The target is a DUF7668 domain-containing protein from Bacteroidales, possibly just one domain of it. Its binding site consists mostly of strands, with contributions from a helix and loops.

Target sequence: MASIEEYKKRIQEFIYCLVRKDYQAVNNLMLANSVPIQDIRRVIEEYGCTIIPLPVKAFDLALSYQISDKQVDIYIPLWSEEEGQSDLTLSLSCFKNENKIKINDLEVL

Starting nanobody: QLQLVESGGGLVQAGGSMRLSCAASRNIANDVVGWHRQAPGKQRELVAKIRYTRTDYADSVKGRFTISRDNTKNTVYLQMNSLKVEDTAVYYCAAVDIRLLGLYWGQGTQVTVSS

Predicted complex (target, then binder):
Amino acid sequence: MASIEEYKKRIQEFIYCLVRKDYQAVNNLMLANSVPIQDIRRVIEEYGCTIIPLPVKAFDLALSYQISDKQVDIYIPLWSEEEGQSDLTLSLSCFKNENKIKINDLEVL
Amino acid sequence: QLQLVESGGGLVQAGGSMRLSCAASRNIANDVVGWHRQAPGKQRELVAKIRYTRTDYADSVKGRFTISRDNTKNTVYLQMNSLKVEDTAVYYCAAVDIRLLGLYWGQGTQVTVSS
């Protein structure tokens, strides 16, 4: 059974690559049925912030929704230089025995 | 807080149909709403979920079950057709409040499919 701790590193790596604007690496971490990376970039640009790597405490604010024994959906706020915790919330799915993540949405709340 | 109340369960013969309802105590138009089920001796599993127009179904129910909602009644439905004995379970409604990052569950409704 995968735990939230197992998924933390994948989520941190995804955000770190996004912060660095390494979009090839971002795509390589995403499952193909994710929202297109162009949509993720557009949402961040329209929001108008400088995203930063997730602090460890970011996961205390996350919601885990156990979908099945093979899938957990996670909702986690992004962080920015300007605000700390931003109003951008990332929705994603993690799957047992799968290193890539599915990005479901990024939205301003 | 968000309260969810399931209804519509009962006894049905295999091959039959049944519709479950999940009534919410507030508007749920922006929430992720899902139906889960738990059969005796098994773990709870997702059956279907909906947000806006996006739906997702477990493979075991695709083509037989349809999730839908009526936002004017704050209600989400699960239409179950071509029921099988293996669909026998307690069915639970769940909702994710994206804004508050809270997960809420109903009390469940029993569905029993007899052969």
């Amino acid at each position: 059974m995968a735990s939230i701790e197992e998924y933390k590193k994948r989520i941190q790596e995804f955000i770190y690559c996004l912060v660095r604007k390494d979009y090839q690496a971002v795509n390589n971490l995403m499952l193909a049925n994710s929202v297109p990376i162009q949509d993720i970039r557009r949402v961040i640009e329209e929001y108008g912030c400088t995203i930063i790597p997730l602090p460890v405490k970011a996961f205390d604010l996350a919601l885990s929704y156990q979908i099945s024994d093979k899938q957990v959906d996670i909702y986690i706020p992004l962080w920015s230089e300007e605000e700390g915790q931003s109003d951008l919330t990332l929705s994603l799915s993690c799957f047992k025995n799968e290193n890539k993540i599915k990005i479901n949405d990024l939205e301003v709340l | 807080q968000l309260q969810l109340v399931e209804s519509g369960g009962g006894l049905v013969q295999a091959g039959g149909s049944m519709r479950l309802s999940c009534a919410a105590s507030r508007n749920i138009a922006n929430d992720v709403v899902g139906w889960h089920r738990q059969a005796p001796g098994k773990q709870r599993e997702l059956v279907a979920k909906i947000r806006y127009t996006r739906t997702d179904y477990a493979d075991s129910v695709k083509g037989r079950f349809t999730i839908s909602r009526d936002n004017t009644k704050n209600t989400v439905y699960l239409q179950m057709n071509s029921l099988k004995v293996e669909d026998t379970a307690v069915y639970y409604c769940a909702a994710v409040d994206i804004r508050l990052l809270g997960l809420y569950w109903g009390q469940g409704t029993q569905v029993t499919v007899s052969s």

All structures and binding effects here come from computation, not experiment. Numbering is sequential along each chain. Every mutation is in the binder, and each candidate is built on and compared with the baseline, the best design so far.

## Candidate 1

Asn30 in CDR1 has no steady target contact. If I put glycine in its place, does predicted binding go down?

Result: No, it holds steady, and the baseline stays. Glycine makes no lasting contact either.

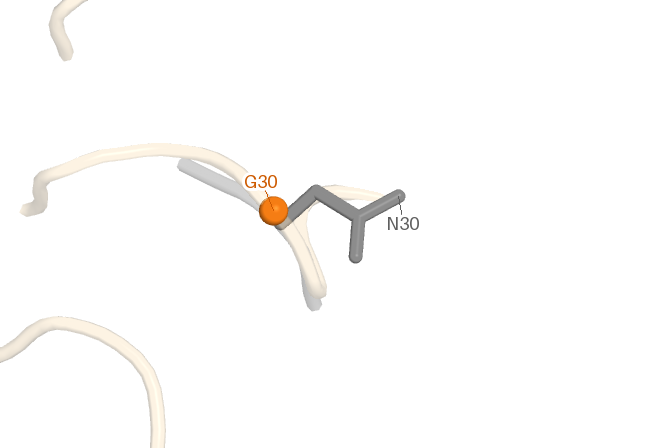
Glycine (orange) in place of Asn30 (gray), with no target residue (blue in other close-ups) near enough to draw. Only one of the repeated predictions is pictured each time, with dashes for its possible hydrogen bonds; the description keeps to bonds found in a majority of the models.

## Candidate 2

Arg99 in CDR3 grazes target Leu109. Weaker or stronger: the binder with phenylalanine in its place?

Result: Far weaker in the prediction, with no reliable pose. So slight a contact does not explain the loss.

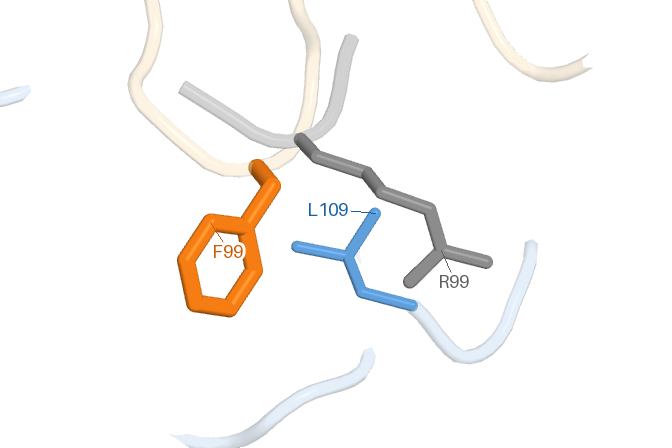
Phenylalanine in place of Arg99, beside target Leu109.

## Candidate 3

In CDR3, Leu101 rests on target Leu63 and Pro77, and Leu103 on target Leu63 and Tyr65. What is the predicted effect of histidine in place of Leu101 and arginine in place of Leu103?

Result: Strongly negative, leaving the pose uncertain. Polar side chains probably suit this hydrophobic patch poorly, though either mutation could be responsible.

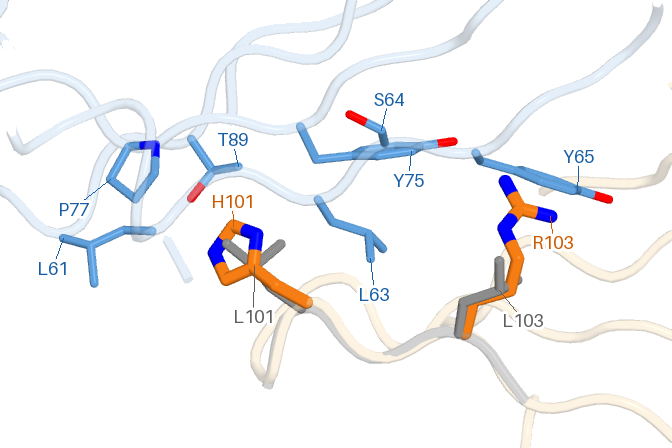
Histidine and arginine in place of Leu101 and Leu103, overlaid near target Leu63, Tyr65 and Pro77.

## Candidate 4

Val32 in CDR1 brushes target Tyr75, and Arg54 in CDR2 forms a salt bridge with target Asp105. With isoleucine in place of Val32 and lysine in place of Arg54, which way does binding move?

Result: Upward: predicted binding improves, and this becomes the baseline. Ile32 packs against target Tyr75, while Lys54 has no steady partner. Binder Lys49 loses its salt bridge to target Asp73, and binder Val96 its packing on target Tyr75. Isoleucine's extra reach may outweigh these losses, but neither mutation is tested alone.

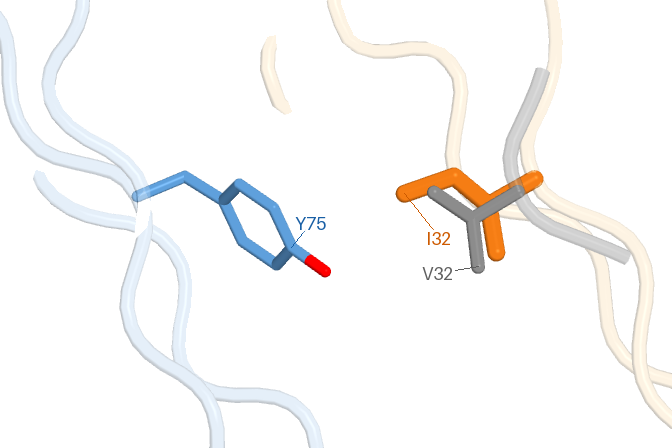
Isoleucine in place of Val32, beside target Tyr75.

## Candidate 5

Val33 in CDR1 lacks a steady target contact. Would a binder with methionine in its place outcompete the baseline?

Result: Plausibly not; they are predicted to be evenly matched, so valine stays. Methionine also finds no partner.

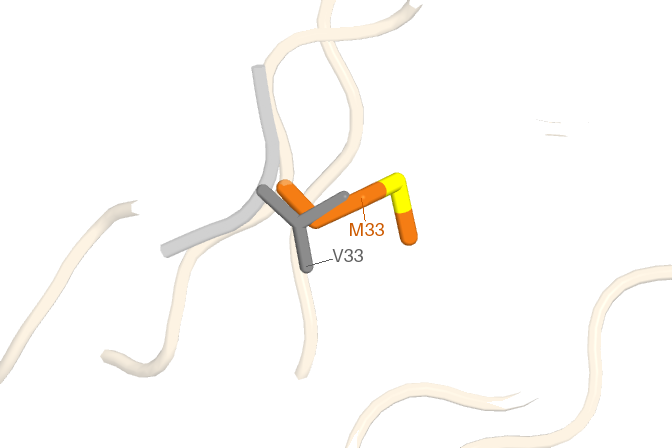
Methionine in place of Val33, with no target residue nearby.

## Candidate 6

Binder Arg99 still only skims target Leu109. If I put phenylalanine in its place on the present baseline, does predicted binding go down?

Result: Yes, it drops sharply, again without a dependable pose. Arginine's charge or polarity may matter in ways the contacts do not reveal.

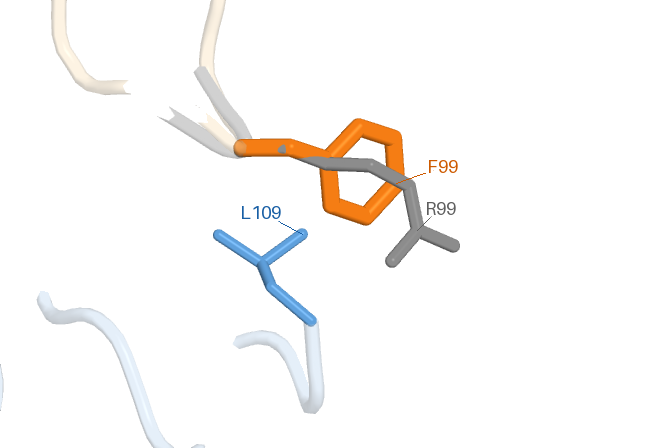
Phenylalanine in place of Arg99, overlaid near target Leu109.

## Candidate 7

Thr53 in CDR2 has no stable target contact, while Ile98 in CDR3 lies against target Tyr75 and Leu109. Weaker or stronger: aspartate in place of Thr53 with proline in place of Ile98?

Result: Much weaker, as modelled, with no clear placement. Proline may remove packing and distort the loop, though aspartate could contribute.

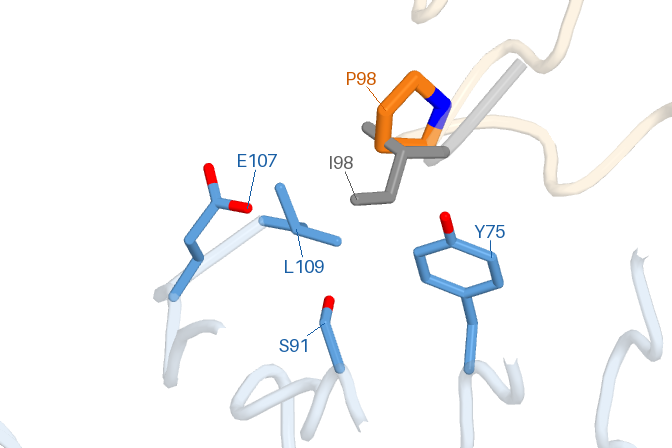
Proline in place of Ile98, overlaid near target Tyr75 and Leu109.

## Candidate 8

Gly102 in CDR3 just reaches target Leu63. What is the predicted effect of valine in its place?

Result: Neutral, so it is not kept. Valine also only grazes that leucine, while binder Leu101 shifts from target Leu63 to Tyr75, perhaps an even trade.

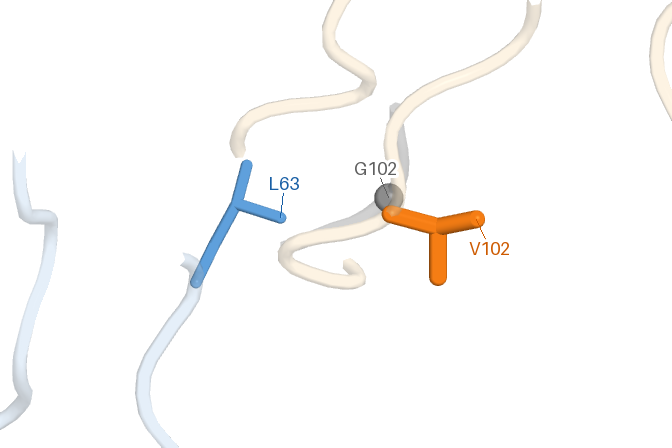
Valine in place of Gly102, beside target Leu63.

## Candidate 9

Arg51 in CDR2 forms a salt bridge with target Glu107, and Val96 in CDR3 sits against target Leu63 and Tyr65. With histidine in place of Arg51 and alanine in place of Val96, which way does binding move?

Result: Downward: predicted binding deteriorates greatly, and no convincing pose emerges. Mostly uncharged histidine probably forfeits the bridge, and alanine offers less packing surface, but their shares are unknown.

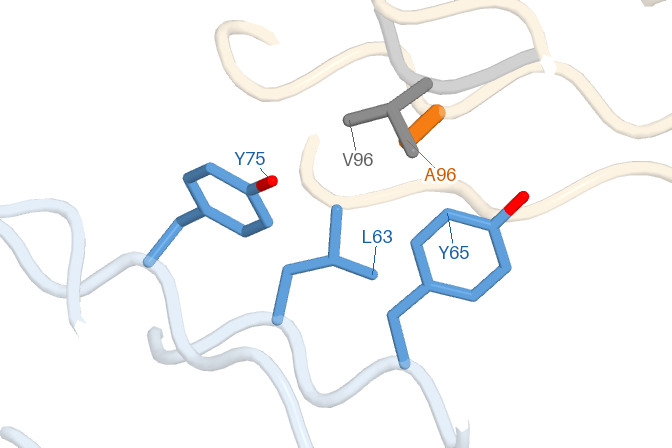
Alanine in place of Val96, beside target Leu63, Tyr65 and Tyr75.

## Candidate 10

Lys49 in CDR2 now only brushes target Asp73. Would a binder with tyrosine in its place outcompete the baseline?

Result: No, it is predicted to lose badly, and its pose is unresolved. A bulky neutral ring may fit poorly where a flexible positive side chain approaches an acid.

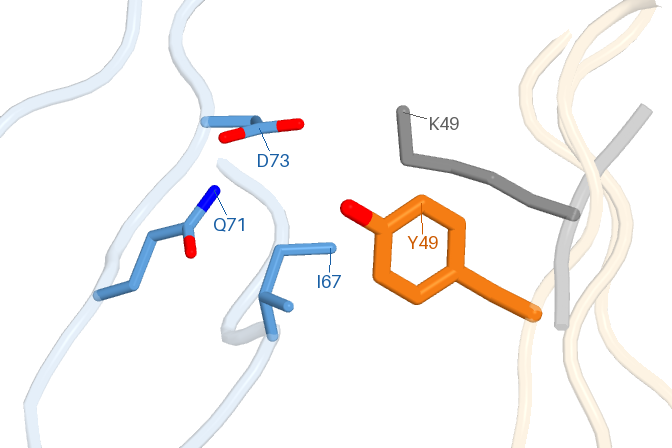
Tyrosine in place of Lys49, beside target Ile67, Gln71 and Asp73.

## Candidate 11

Binder Leu101 packs against target Leu63 and Pro77, and binder Gly102 skims that same leucine. If I introduce phenylalanine in place of Leu101 and lysine in place of Gly102, does predicted binding go down?

Result: No, it goes up, and both mutations join the baseline. Phe101 lies against target Tyr75, Ile76, Pro77 and Thr89, while the new lysine hardly meets target Leu63. The ring's broader packing is the likelier cause, although the pairing leaves that unproven.

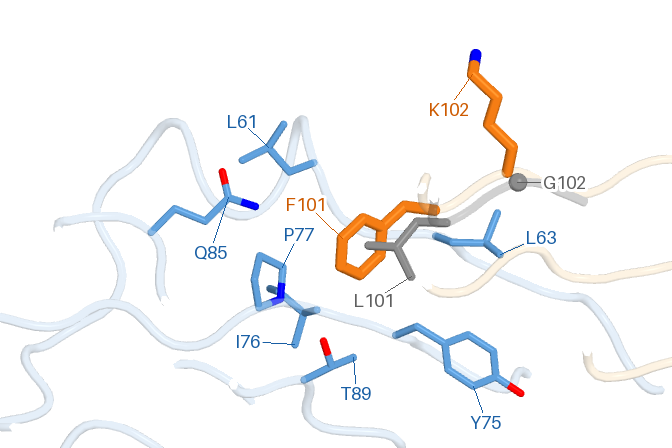
Phenylalanine and lysine in place of Leu101 and Gly102, beside target Leu63, Tyr75, Ile76, Pro77 and Thr89.

## Candidate 12

Binder Thr53 has no steady partner on the target. Weaker or stronger: the binder with serine in its place?

Result: Neither, by prediction, so threonine stays. Serine is equally disengaged, suggesting that the lost methyl group matters little.

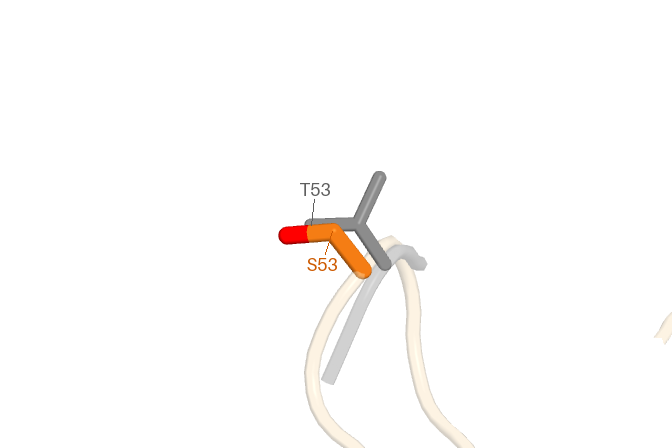
Serine in place of Thr53, with no target residue nearby.

## Candidate 13

Ala94 in CDR3 lightly touches target Tyr65. What is the predicted effect of isoleucine in its place?

Result: Neutral, and the baseline stands. Ile94 packs against target Tyr65, but binder Leu103 loses its packing on target Leu63, possibly cancelling the gain.

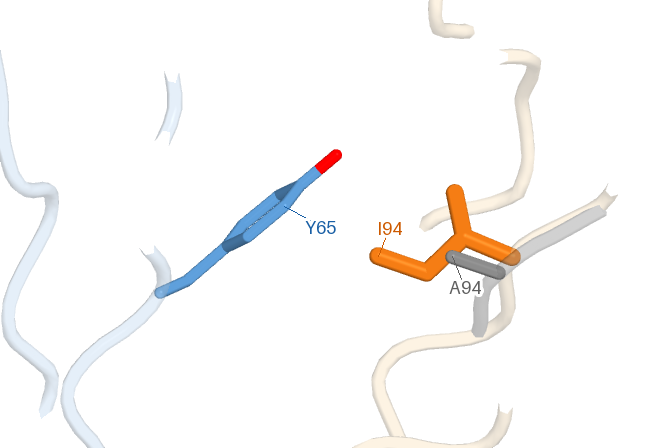
Isoleucine in place of Ala94, beside target Tyr65.

## Candidate 14

Binder Lys49 grazes target Ile67 and Asp73, and binder Phe101 covers target Tyr75, Ile76, Pro77 and Thr89. With arginine in place of Lys49 and tryptophan in place of Phe101, which way does binding move?

Result: Steeply downward in the prediction, with no trustworthy pose. Both mutations preserve chemical character but add bulk, so either may crowd the interface.

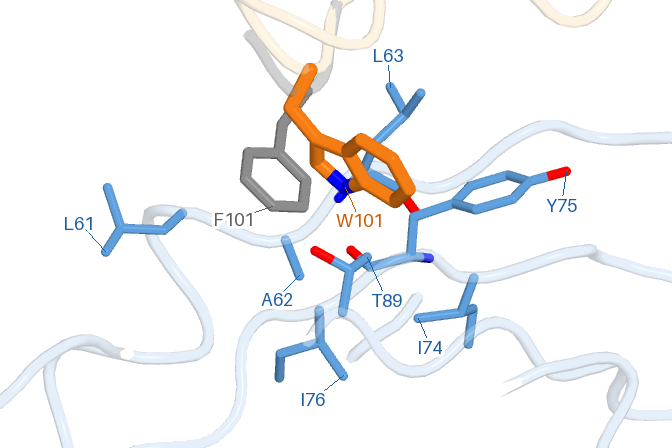
Tryptophan in place of Phe101, overlaid near target Leu63, Tyr75, Ile76 and Thr89.

## Candidate 15

Binder Ala94 brushes target Tyr65, and binder Ile98 rests on target Tyr75 and Leu109. Would a binder with tyrosine in place of Ala94 and methionine in place of Ile98 outcompete the baseline?

Result: No, it is expected to lose by a wide margin, and cannot be placed reliably. Tyrosine may be too large where isoleucine is tolerated, or methionine may fit less snugly than branched Ile98.

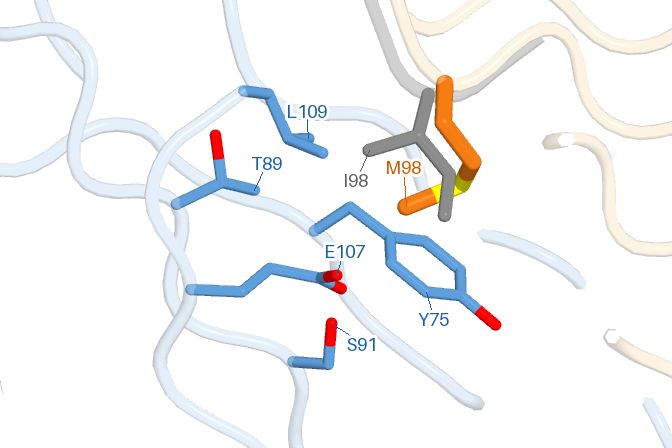
Methionine in place of Ile98, overlaid near target Tyr75 and Leu109.

## Candidate 16

Binder Phe101 contacts target Tyr75, Ile76, Pro77 and Thr89. If I put lysine in its place, does predicted binding go down?

Result: Yes, it drops. Lys101 still packs against target Tyr75 and Thr89, and hydrogen-bonds to the latter, but gives up target Ile76 and Pro77. The bond apparently cannot replace the ring's broad surface. Binder Lys54 also comes near the like-charged target Lys102.

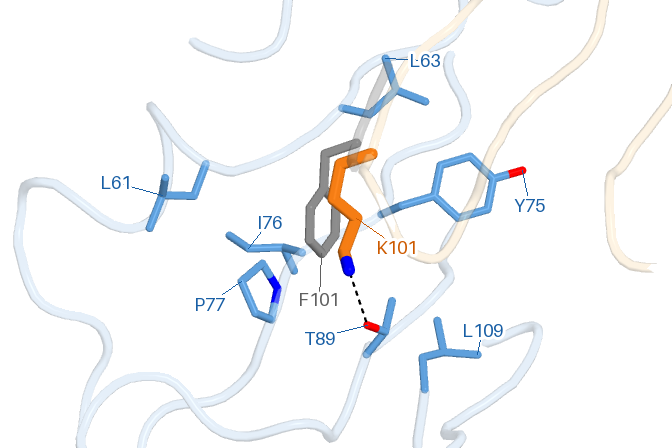
Lysine in place of Phe101, beside target Tyr75, Ile76, Pro77 and Thr89.

## Candidate 17

Leu100 in CDR3 makes no lasting target contact. Weaker or stronger: the binder with alanine in its place?

Result: Stronger, as predicted, and this becomes the baseline. Alanine has no steady partner either, so direct contacts do not explain the gain.

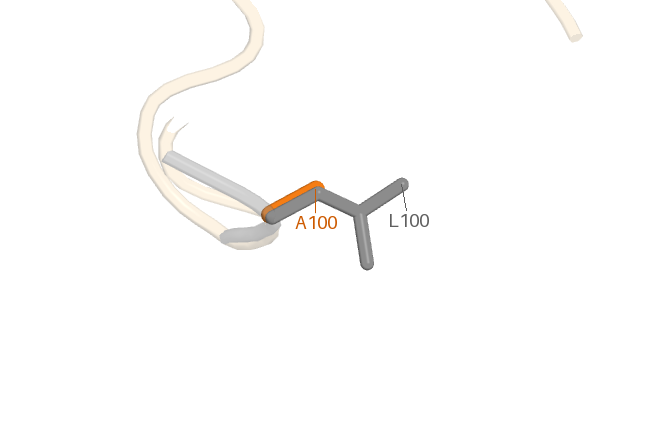
Alanine in place of Leu100, with no target residue nearby.

## Candidate 18

Gly34 in CDR1 skims target Tyr65, and binder Leu103 lies against target Leu63 and Tyr65. What is the predicted effect of valine in place of Gly34 and tyrosine in place of Leu103?

Result: Strongly negative, with no settled pose. Both add bulk around target Tyr65, and either may crowd it.

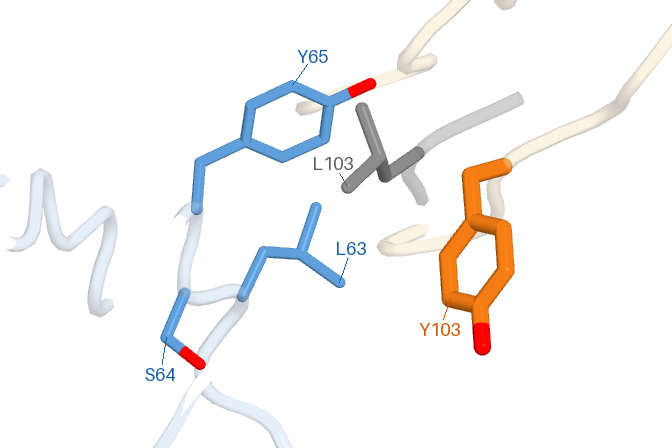
Tyrosine in place of Leu103, overlaid near target Leu63, Ser64 and Tyr65.

## What the predictions favor

Candidate 17 is the best overall, carrying Ile32, Lys54, Ala100, Phe101 and Lys102. Its interface is modelled confidently, and its predicted binding is far better than the starting nanobody's.

Final sequence: QLQLVESGGGLVQAGGSMRLSCAASRNIANDIVGWHRQAPGKQRELVAKIRYTKTDYADSVKGRFTISRDNTKNTVYLQMNSLKVEDTAVYYCAAVDIRAFKLYWGQGTQVTVSS

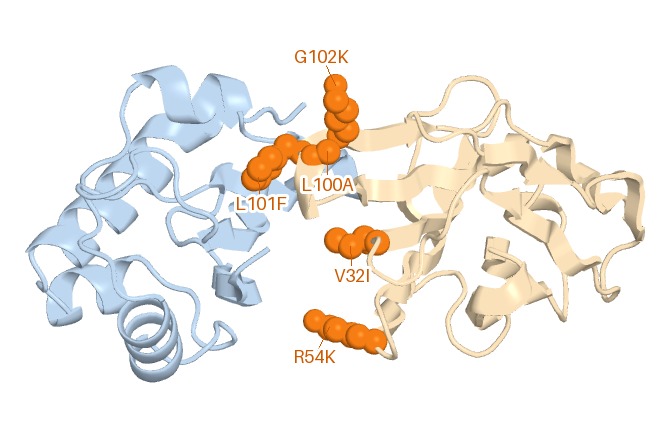
The final complex, with the target pale blue, the binder pale orange and the mutated side chains as orange spheres.

The predictions favor close hydrophobic packing across the target's strands. Binder Val96 and Leu103 cover target Leu63 and Tyr65, while binder Ile32 and Ile98 meet target Tyr75, all with branched aliphatic side chains. At binder position 101, phenylalanine spans target Leu63, Tyr75, Ile76, Pro77 and Thr89, and does better than lysine.

Polar contacts complete the interface. In the binder's framework, His36 hydrogen-bonds to target Tyr65, and the Leu46 backbone pairs with that of target Ile67, though neither is tested by mutation. Binder Arg51 supplies a positive charge for target Glu107. Binder Lys54 ends up near target Lys102, so that like-charge approach seems tolerable.

The predictions also favor alanine over leucine at binder position 100, and keeping binder Lys49 and Arg99 despite their slight contacts. They argue against aromatic rings at 49 and 99 and, less certainly because the mutations come in pairs, against polar, shortened or oversized replacements for the hydrophobic residues that carry the interface.